# Antibody replacements against ribosome-binding factor A

An aspartate on a target helix sat in the middle of the modelled site, ringed by side chains from both chains of an antibody Fv. The target was ribosome-binding factor A from a candidate division Zixibacteria bacterium. Structures and outcomes alike were computed, with each effect inferred from a predicted interface and none measured.

Target sequence: MKSFSRIDRLASQIKRTLSKLIINDPELPEGMIISITDVELTKDLRYGKVFYSVLGDDVMRDKASLYFEHQTKYLRMETASQIRVKFIPELKYLYDNSIERGQRINQLLDQIKHDRQQGTDQYSE

Starting antibody: VH: EVQLVESGGGLVQPGGSLRLSCAASGFTISSSIIHWVRQAPGKGLEWVARINTYIDDTRYADSVKGRFTISADTSKNTAYLQMNSLRAEDTAVYYCARIDTRDYYGYLTLDYWGQGTLVTVSS VL: DIQMTQSPSSLSASVGDRVTITCRASQDIGGSRLNNLAWYQQKPGKAPKLLIYWASYLQSGVPSRFSGSGSGTDFTLTISSLQPEDFATYYCQQSSSYPFTFGQGTKVEIK

Backbone model:
């Protein structure tokens, strides 16, 4: 059974399409780098959450939130147009902390590997 | 017309509490970032806090962290600054101000300010 | 934290004079193309009013005698021909990082 669901395929299409639209958007602030990290859709396809990260500090996160507030209607309409559907879900853009968590997890994993190489076992959860 | 109106200032003893309100009209605070900036009598401007209701995030100056809490009620289009454990050095006019989000480049400049509300912390 | 230092702290000038106020940041506050610096005017008993954003862009409704320049760490506000309504205190402010910080202010007084 391939990945399925129509919901999952649409989410993947939206993710790819948004990523291309954002990087090419002339309204994107200079020097801003936004990554779309995930798209989650409701079962009824009325709503979606778009998770993103932005390179930089809390100021850059504030700027990115303003960009999405300004551009949300444009991005939805252009995504629908490029996927060639009449409707896509109404999208809400949410900052994704998972890249920072992934970096922290990798640091912890490296420390566990070092400790095991020195004869120390770490318990696992 | 964009307006911000602060209220809730007054005289309070050291260690006391006050809650300031910033009522917005002519725009919605859910599409902006609201800042509090204070000015001690005869002194310059000091940034205090900001709330970004779009991403549900707050930031504070070190001088007020742990004592002040910024919040917002988007249904009332109002931001708040809860000030606890007040000290004499907190005496100031408190302004709320907004980031203009109508410019697609995402200014982080404060284009509209309220009239200010005076907080006096004195025995 | 980024310190913002204005010079002078005060000045006296006559109507028609050219006035220059400087602002120095303790570290580079420029982006690749835009500077994270604003200038505000404040009159006694009033809230600050935005004059200049991104170091050199004039806010709507601000007279063209005001101009801003500079980049990186050194910035200048210029009033080309001082008018009676320009006697006020001027503040620079950086928006490159939190906490946002202001210069200490420059009071422009009538001579």

Numbering runs sequentially along each chain. Antibody residues are marked heavy or light, and all others belong to the target. That central aspartate, Asp62, formed a salt bridge with heavy Arg50 and hydrogen bonds with heavy Asn52 and light Tyr98. Each design was built on, and compared with, the best one so far, called the reference.

## Alanine in place of heavy Thr53, glutamine in place of heavy Ile55

Both replacements lay in CDR-H2. Heavy Thr53 had no lasting contact with the target, and heavy Ile55 only grazed Tyr52, Asp62 and Ser65.

The pair was predicted to strengthen binding and became the reference. Heavy Gln55 hydrogen-bonded to Tyr52 and to the backbone of Tyr93 and Tyr95, while resting against Leu94. Neighbouring heavy Tyr54 shifted from Ser65 to Lys92 and the Tyr93 backbone, and heavy Asn52 lost its bond to Asp62. An amide can both donate and accept hydrogen bonds, which probably suited the exposed strand backbone. Heavy Ala53 made no contact, though it may have influenced the loop.

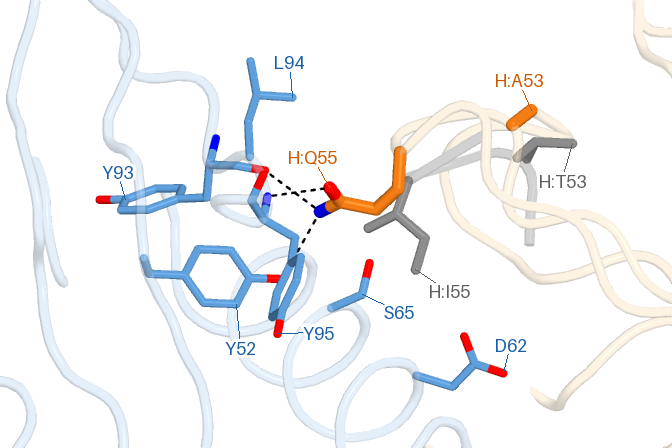
Heavy Gln55 and Ala53 (orange) in place of isoleucine and threonine (gray), with target residues including Tyr52, Tyr93, Leu94 and Tyr95 (blue). Dashes in these pictures mark polar contacts in a single prediction; the text counts only contacts that most of the models share.

## Alanine in place of heavy Ser30, asparagine in place of heavy Asp103

Heavy Ser30 in CDR-H1 brushed Glu69, while heavy Asp103 in CDR-H3 had no consistent partner.

Predicted binding was essentially unchanged, so the reference stood. Neither new residue engaged the target, suggesting that both lay too far out for a hydroxyl or a charge to matter much.

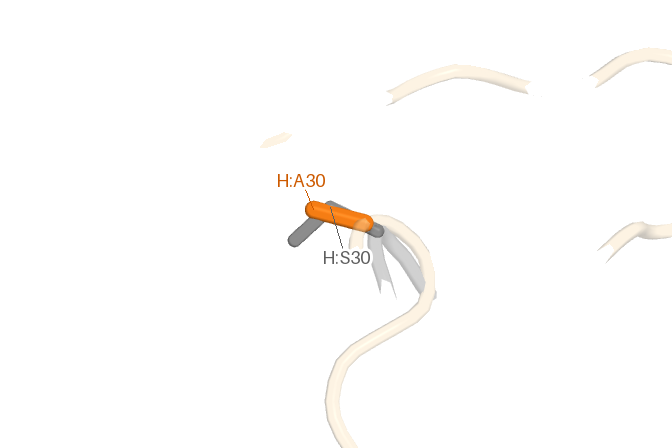
Alanine in place of heavy Ser30, with no target residue near enough to draw.

## Tyrosine in place of light Ser32 and of light Ser96

Light Ser32 in CDR-L1 just reached Glu30, and light Ser96 in CDR-L3 skimmed Asp57 and Val59.

This design scored level with the reference and was set aside. Light Tyr32 lay against Glu30 and Gly31, light Tyr96 remained marginal, and heavy Leu108 picked up Asp62. Extra contact on a probably exposed loop seemed to be worth little.

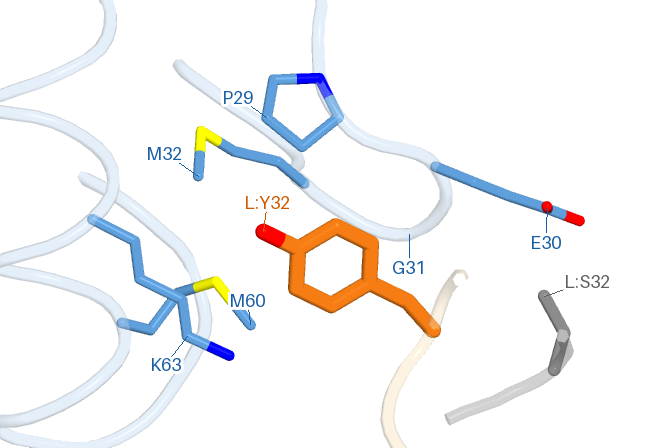
Tyrosine in place of light Ser32 near Pro29, Glu30 and Gly31, with the earlier antibody overlaid on the new pose.

## Asparagine in place of heavy Tyr54, phenylalanine in place of light Tyr98

Heavy Tyr54 leaned on Lys92 and Tyr93 and bonded to the Tyr93 backbone. Light Tyr98, in CDR-L3, covered Asp58, Val59 and Asp62 and hydrogen-bonded to the last.

The result was expected to be a weaker binder and was dropped. Heavy Asn54 bonded to Glu69 instead of the strand, and heavy Gln55 gained Ser65 but lost its bond to Tyr52. Light Phe98 still touched Asp58 and Val59 but had no hydroxyl for Asp62. Leaving that carboxylate short of a partner was a plausible cost, although either replacement could have contributed.

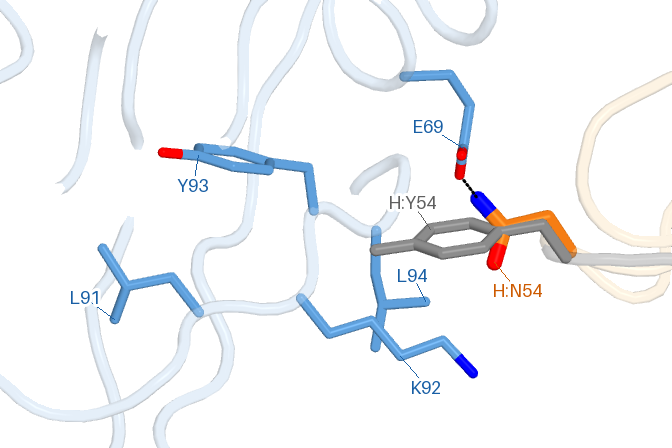
Asparagine in place of heavy Tyr54, beside Glu69, Lys92 and Tyr93.

## Leucine in place of heavy Tyr54, valine in place of heavy Ile99

Heavy Tyr54 again started from its contacts with Lys92 and Tyr93. Heavy Ile99 in CDR-H3 made only glancing contact with Leu66.

Together these were predicted to boost binding, giving a new reference. Heavy Leu54 settled on the helix at Ser65, Leu66 and Glu69, while heavy Val99 stayed at the fringe of Leu66. Heavy Ser31 gained a hydrogen bond to Glu69, heavy Asn52 recovered its bond to Asp62, and heavy Gln55 touched Ser65. A smaller nonpolar side chain may have let the loops seat better on the helix, though the valine's share was unknown.

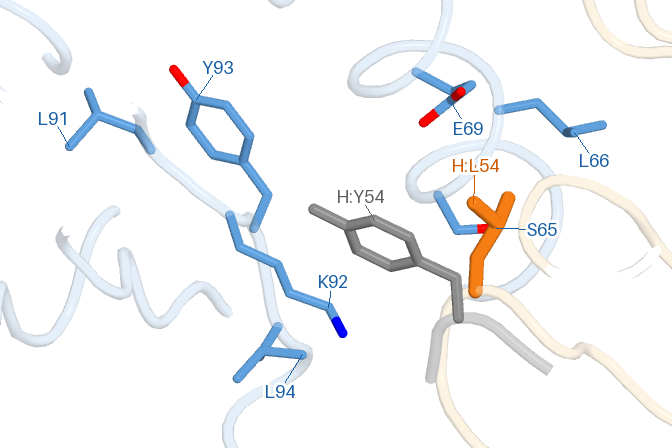
Leucine in place of heavy Tyr54, with Ser65, Leu66, Glu69, Lys92 and Tyr93.

## Asparagine in place of heavy Tyr104, valine in place of light Tyr98

Heavy Tyr104 in CDR-H3 rested on Glu27 and His70. Light Tyr98 lay over Asp58 and Val59 and bonded to Asp62.

The design scored far below the reference and was discarded. No reliable pose emerged, so new contacts could not be read. Removing broad rings from separate parts of the interface probably cost too much packing, along with the bond to Asp62.

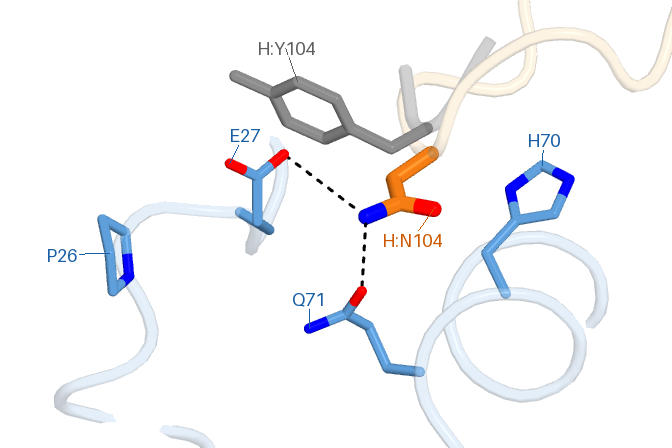
Asparagine in place of heavy Tyr104, near Glu27 and His70.

## Tryptophan in place of heavy Ile33, asparagine in place of heavy Gln55

Heavy Ile33 in CDR-H1 sat against Asp62 and Leu66. Heavy Gln55 touched Ser65 and Leu94 and bonded to Tyr52 and the backbone of Tyr93 and Tyr95.

These replacements were predicted to diminish binding sharply, and neither was kept. The antibody could not be placed with confidence. Tryptophan may have crowded the centre of the site, and asparagine, one methylene shorter than glutamine, may have fallen short of the strand.

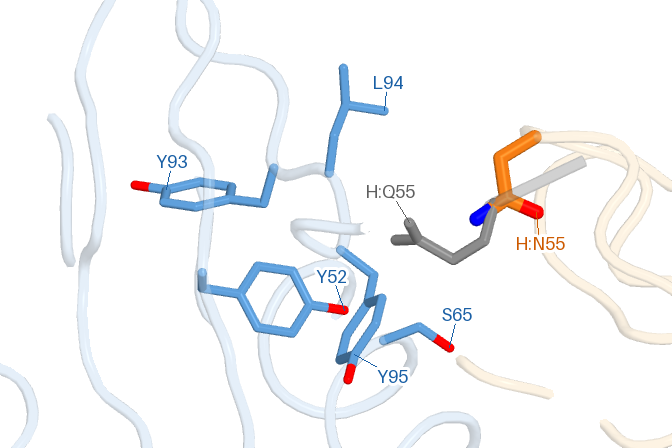
Asparagine in place of heavy Gln55, overlaid on the earlier pose beside Tyr52, Tyr93, Leu94 and Tyr95.

## Tyrosine in place of heavy Arg59, isoleucine in place of light Arg33

Heavy Arg59 in CDR-H2 formed a salt bridge with Asp58 but also lay near the like charge of Arg61. Light Arg33 in CDR-L1 paired with Glu30.

Expected binding hardly moved, and the reference remained. Heavy Tyr59 and light Ile33 still touched Asp58 and Glu30 respectively, without the salt bridges. Heavy Asp57 came close to the similarly charged Asp58. Exposed ion pairs often contribute little, and relief from Arg61 may have offset their loss.

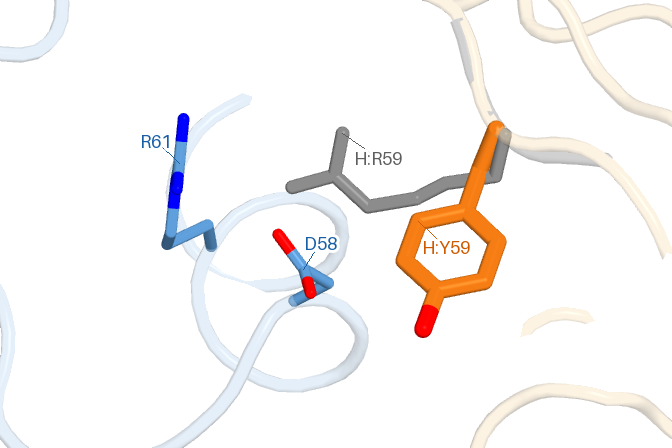
Tyrosine in place of heavy Arg59, beside Asp58 and Arg61.

## Histidine in place of heavy Tyr104, lysine in place of light Tyr98

In the reference, heavy Tyr104 spanned Glu27 and His70, and light Tyr98 contacted Asp58, Val59 and Asp62.

A much weaker binder was expected from this pair, which was not carried forward. Its pose was too uncertain to interpret. Lysine offered a complementary charge for the aspartates and histidine retained a ring, yet together they apparently could not reproduce the fit of the tyrosines.

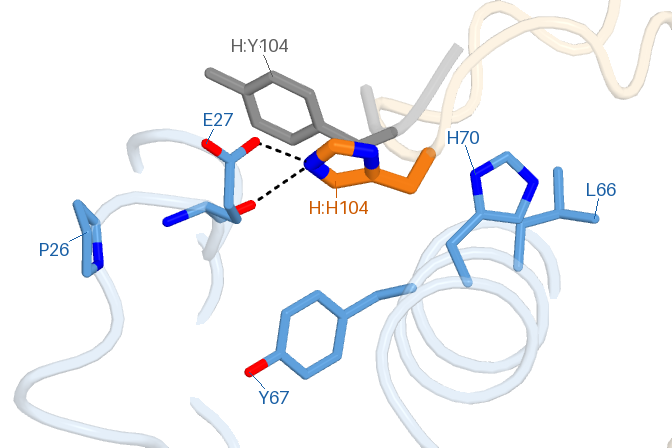
Histidine in place of heavy Tyr104, near Glu27, Tyr67 and His70.

## Tyrosine in place of heavy Leu54, valine in place of heavy Gln55

Heavy Leu54 lay on Ser65, Leu66 and Glu69, while heavy Gln55 held Tyr52 and the Tyr93–Tyr95 strand.

The change was predicted to weaken binding greatly and was rejected. Heavy Tyr54 touched Ser65 and Glu69 and bonded through its backbone to Lys92, but heavy Val55 merely grazed Tyr52, Ser65 and Tyr93. Since an earlier reference had accommodated tyrosine at heavy position 54, losing the glutamine's hydrogen bonds was the likelier cause.

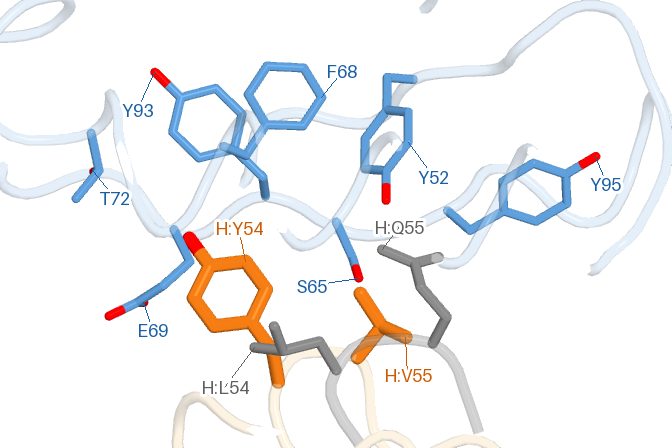
Tyrosine and valine in place of heavy Leu54 and Gln55, with Tyr52, Ser65, Glu69, Tyr93 and Tyr95.

## Proline in place of heavy Leu54, lysine in place of heavy Arg59

Heavy Leu54 contacted the helix at Ser65, Leu66 and Glu69. Heavy Arg59 bridged to Asp58, with Arg61 close by.

This design scored above the reference and succeeded it. Heavy Pro54 rested on Glu69 and made a backbone hydrogen bond to Lys92. Heavy Lys59 preserved the Asp58 salt bridge without the close approach to Arg61. Light Tyr98 added packing against Asp62, while heavy Gln55 left Ser65. Proline may have stiffened CDR-H2 in a useful shape and lysine may have eased repulsion, but neither was tested alone.

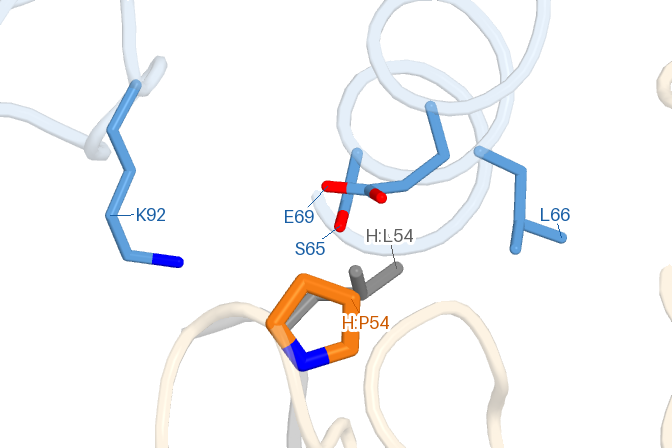
Proline in place of heavy Leu54, with Ser65, Leu66, Glu69 and Lys92.

## Proline in place of heavy Tyr107, arginine in place of light Ser96

Heavy Tyr107 in CDR-H3 had no persistent target contact, and light Ser96 was only just within reach of Asp57 and Val59.

Predicted binding held steady, leaving the reference in place. Heavy Pro107 also stayed clear of the target, while light Arg96 formed a salt bridge with Asp57. Competition from water at the rim could explain why the new ion pair brought no evident gain.

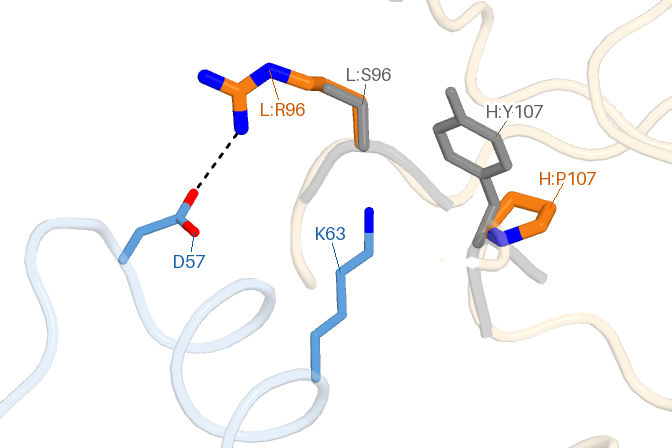
Arginine in place of light Ser96 and proline in place of heavy Tyr107, with Asp57 and Lys63.

## Tyrosine in place of heavy Pro54, threonine in place of heavy Gln55

Heavy Pro54 touched Glu69 and bonded through its backbone to Lys92. Heavy Gln55 lay on Leu94 and bonded to the backbone of Tyr93 and Tyr95.

The pair was predicted to diminish binding severely and was abandoned. Heavy Tyr54 contacted Ser65 and Glu69, and heavy Thr55 only brushed Ser65. Heavy Gly106 gained a backbone bond to Lys63, but both replaced positions had lost their bonds to the strand. Threonine, though polar, was probably too short to stand in for glutamine.

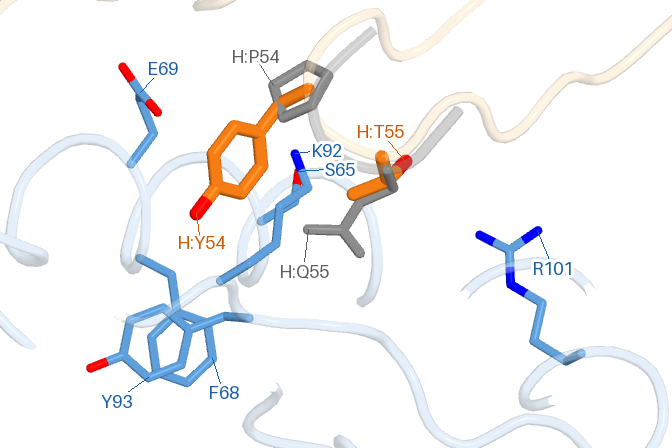
Tyrosine and threonine in place of heavy Pro54 and Gln55 near Ser65, Glu69, Lys92 and Tyr93, with the earlier antibody overlaid on the new pose.

## Histidine in place of heavy Tyr105, serine in place of light Tyr98

Heavy Tyr105 in CDR-H3 lay against Pro29. Light Tyr98 covered Asp58, Val59 and Asp62, with its hydrogen bond to Asp62.

The design scored far below the reference and was not retained. Heavy His105 kept the Pro29 contact and added a bond to the Glu27 backbone, whereas light Ser98 made only faint contact with Asp58. The contacts pointed to the serine, whose hydroxyl presumably could not reach Asp62 without the ring.

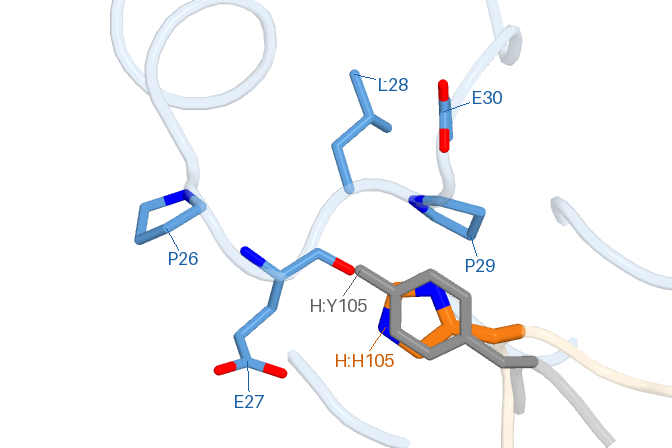
Histidine in place of heavy Tyr105, beside Glu27, Leu28 and Pro29.

## The best design and the target's preferences

The best design was the reference carrying heavy Ala53, Pro54, Gln55, Lys59 and Val99, with the light chain unchanged. It was expected to be a far stronger binder than the starting antibody, and its interface was modelled with confidence.

Final antibody: VH: EVQLVESGGGLVQPGGSLRLSCAASGFTISSSIIHWVRQAPGKGLEWVARINAPQDDTKYADSVKGRFTISADTSKNTAYLQMNSLRAEDTAVYYCARVDTRDYYGYLTLDYWGQGTLVTVSS VL: DIQMTQSPSSLSASVGDRVTITCRASQDIGGSRLNNLAWYQQKPGKAPKLLIYWASYLQSGVPSRFSGSGSGTDFTLTISSLQPEDFATYYCQQSSSYPFTFGQGTKVEIK

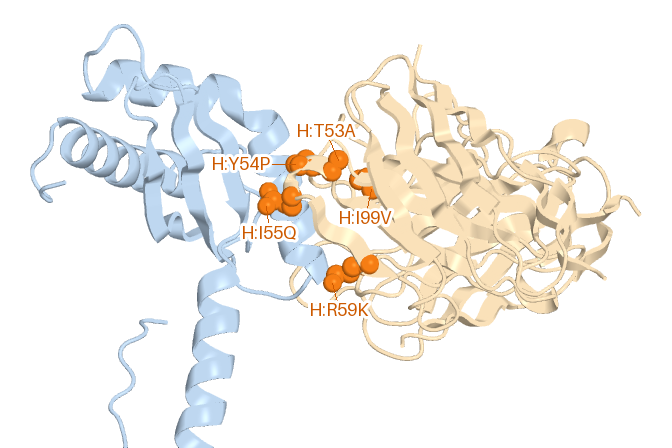
The whole final complex, with the target pale blue, the antibody pale orange and side chains differing from the start as orange spheres.

The predictions favored a long amide at heavy position 55 to bond with the Tyr93 and Tyr95 backbone, and tyrosine at light position 98 to cover Asp58 and Val59 while bonding to Asp62. Every design that replaced heavy Gln55 or light Tyr98 scored lower, though always with a second replacement present. Around Asp62, the best design also kept heavy Arg50 and Asn52 as polar partners and heavy Ile33 and Leu108 as aliphatic packing.

Leucine or proline at heavy position 54 featured in improved designs, as did lysine at heavy position 59 facing Asp58. Heavy Tyr104 on Glu27 and His70 looked worth keeping, although it was only ever replaced alongside light Tyr98. The predictions argued against shortening heavy Gln55, removing the ring or hydroxyl of light Tyr98 and, less certainly, enlarging heavy Ile33. They offered little reward for extra bulk or salt bridges at the rim near Glu30 and Asp57.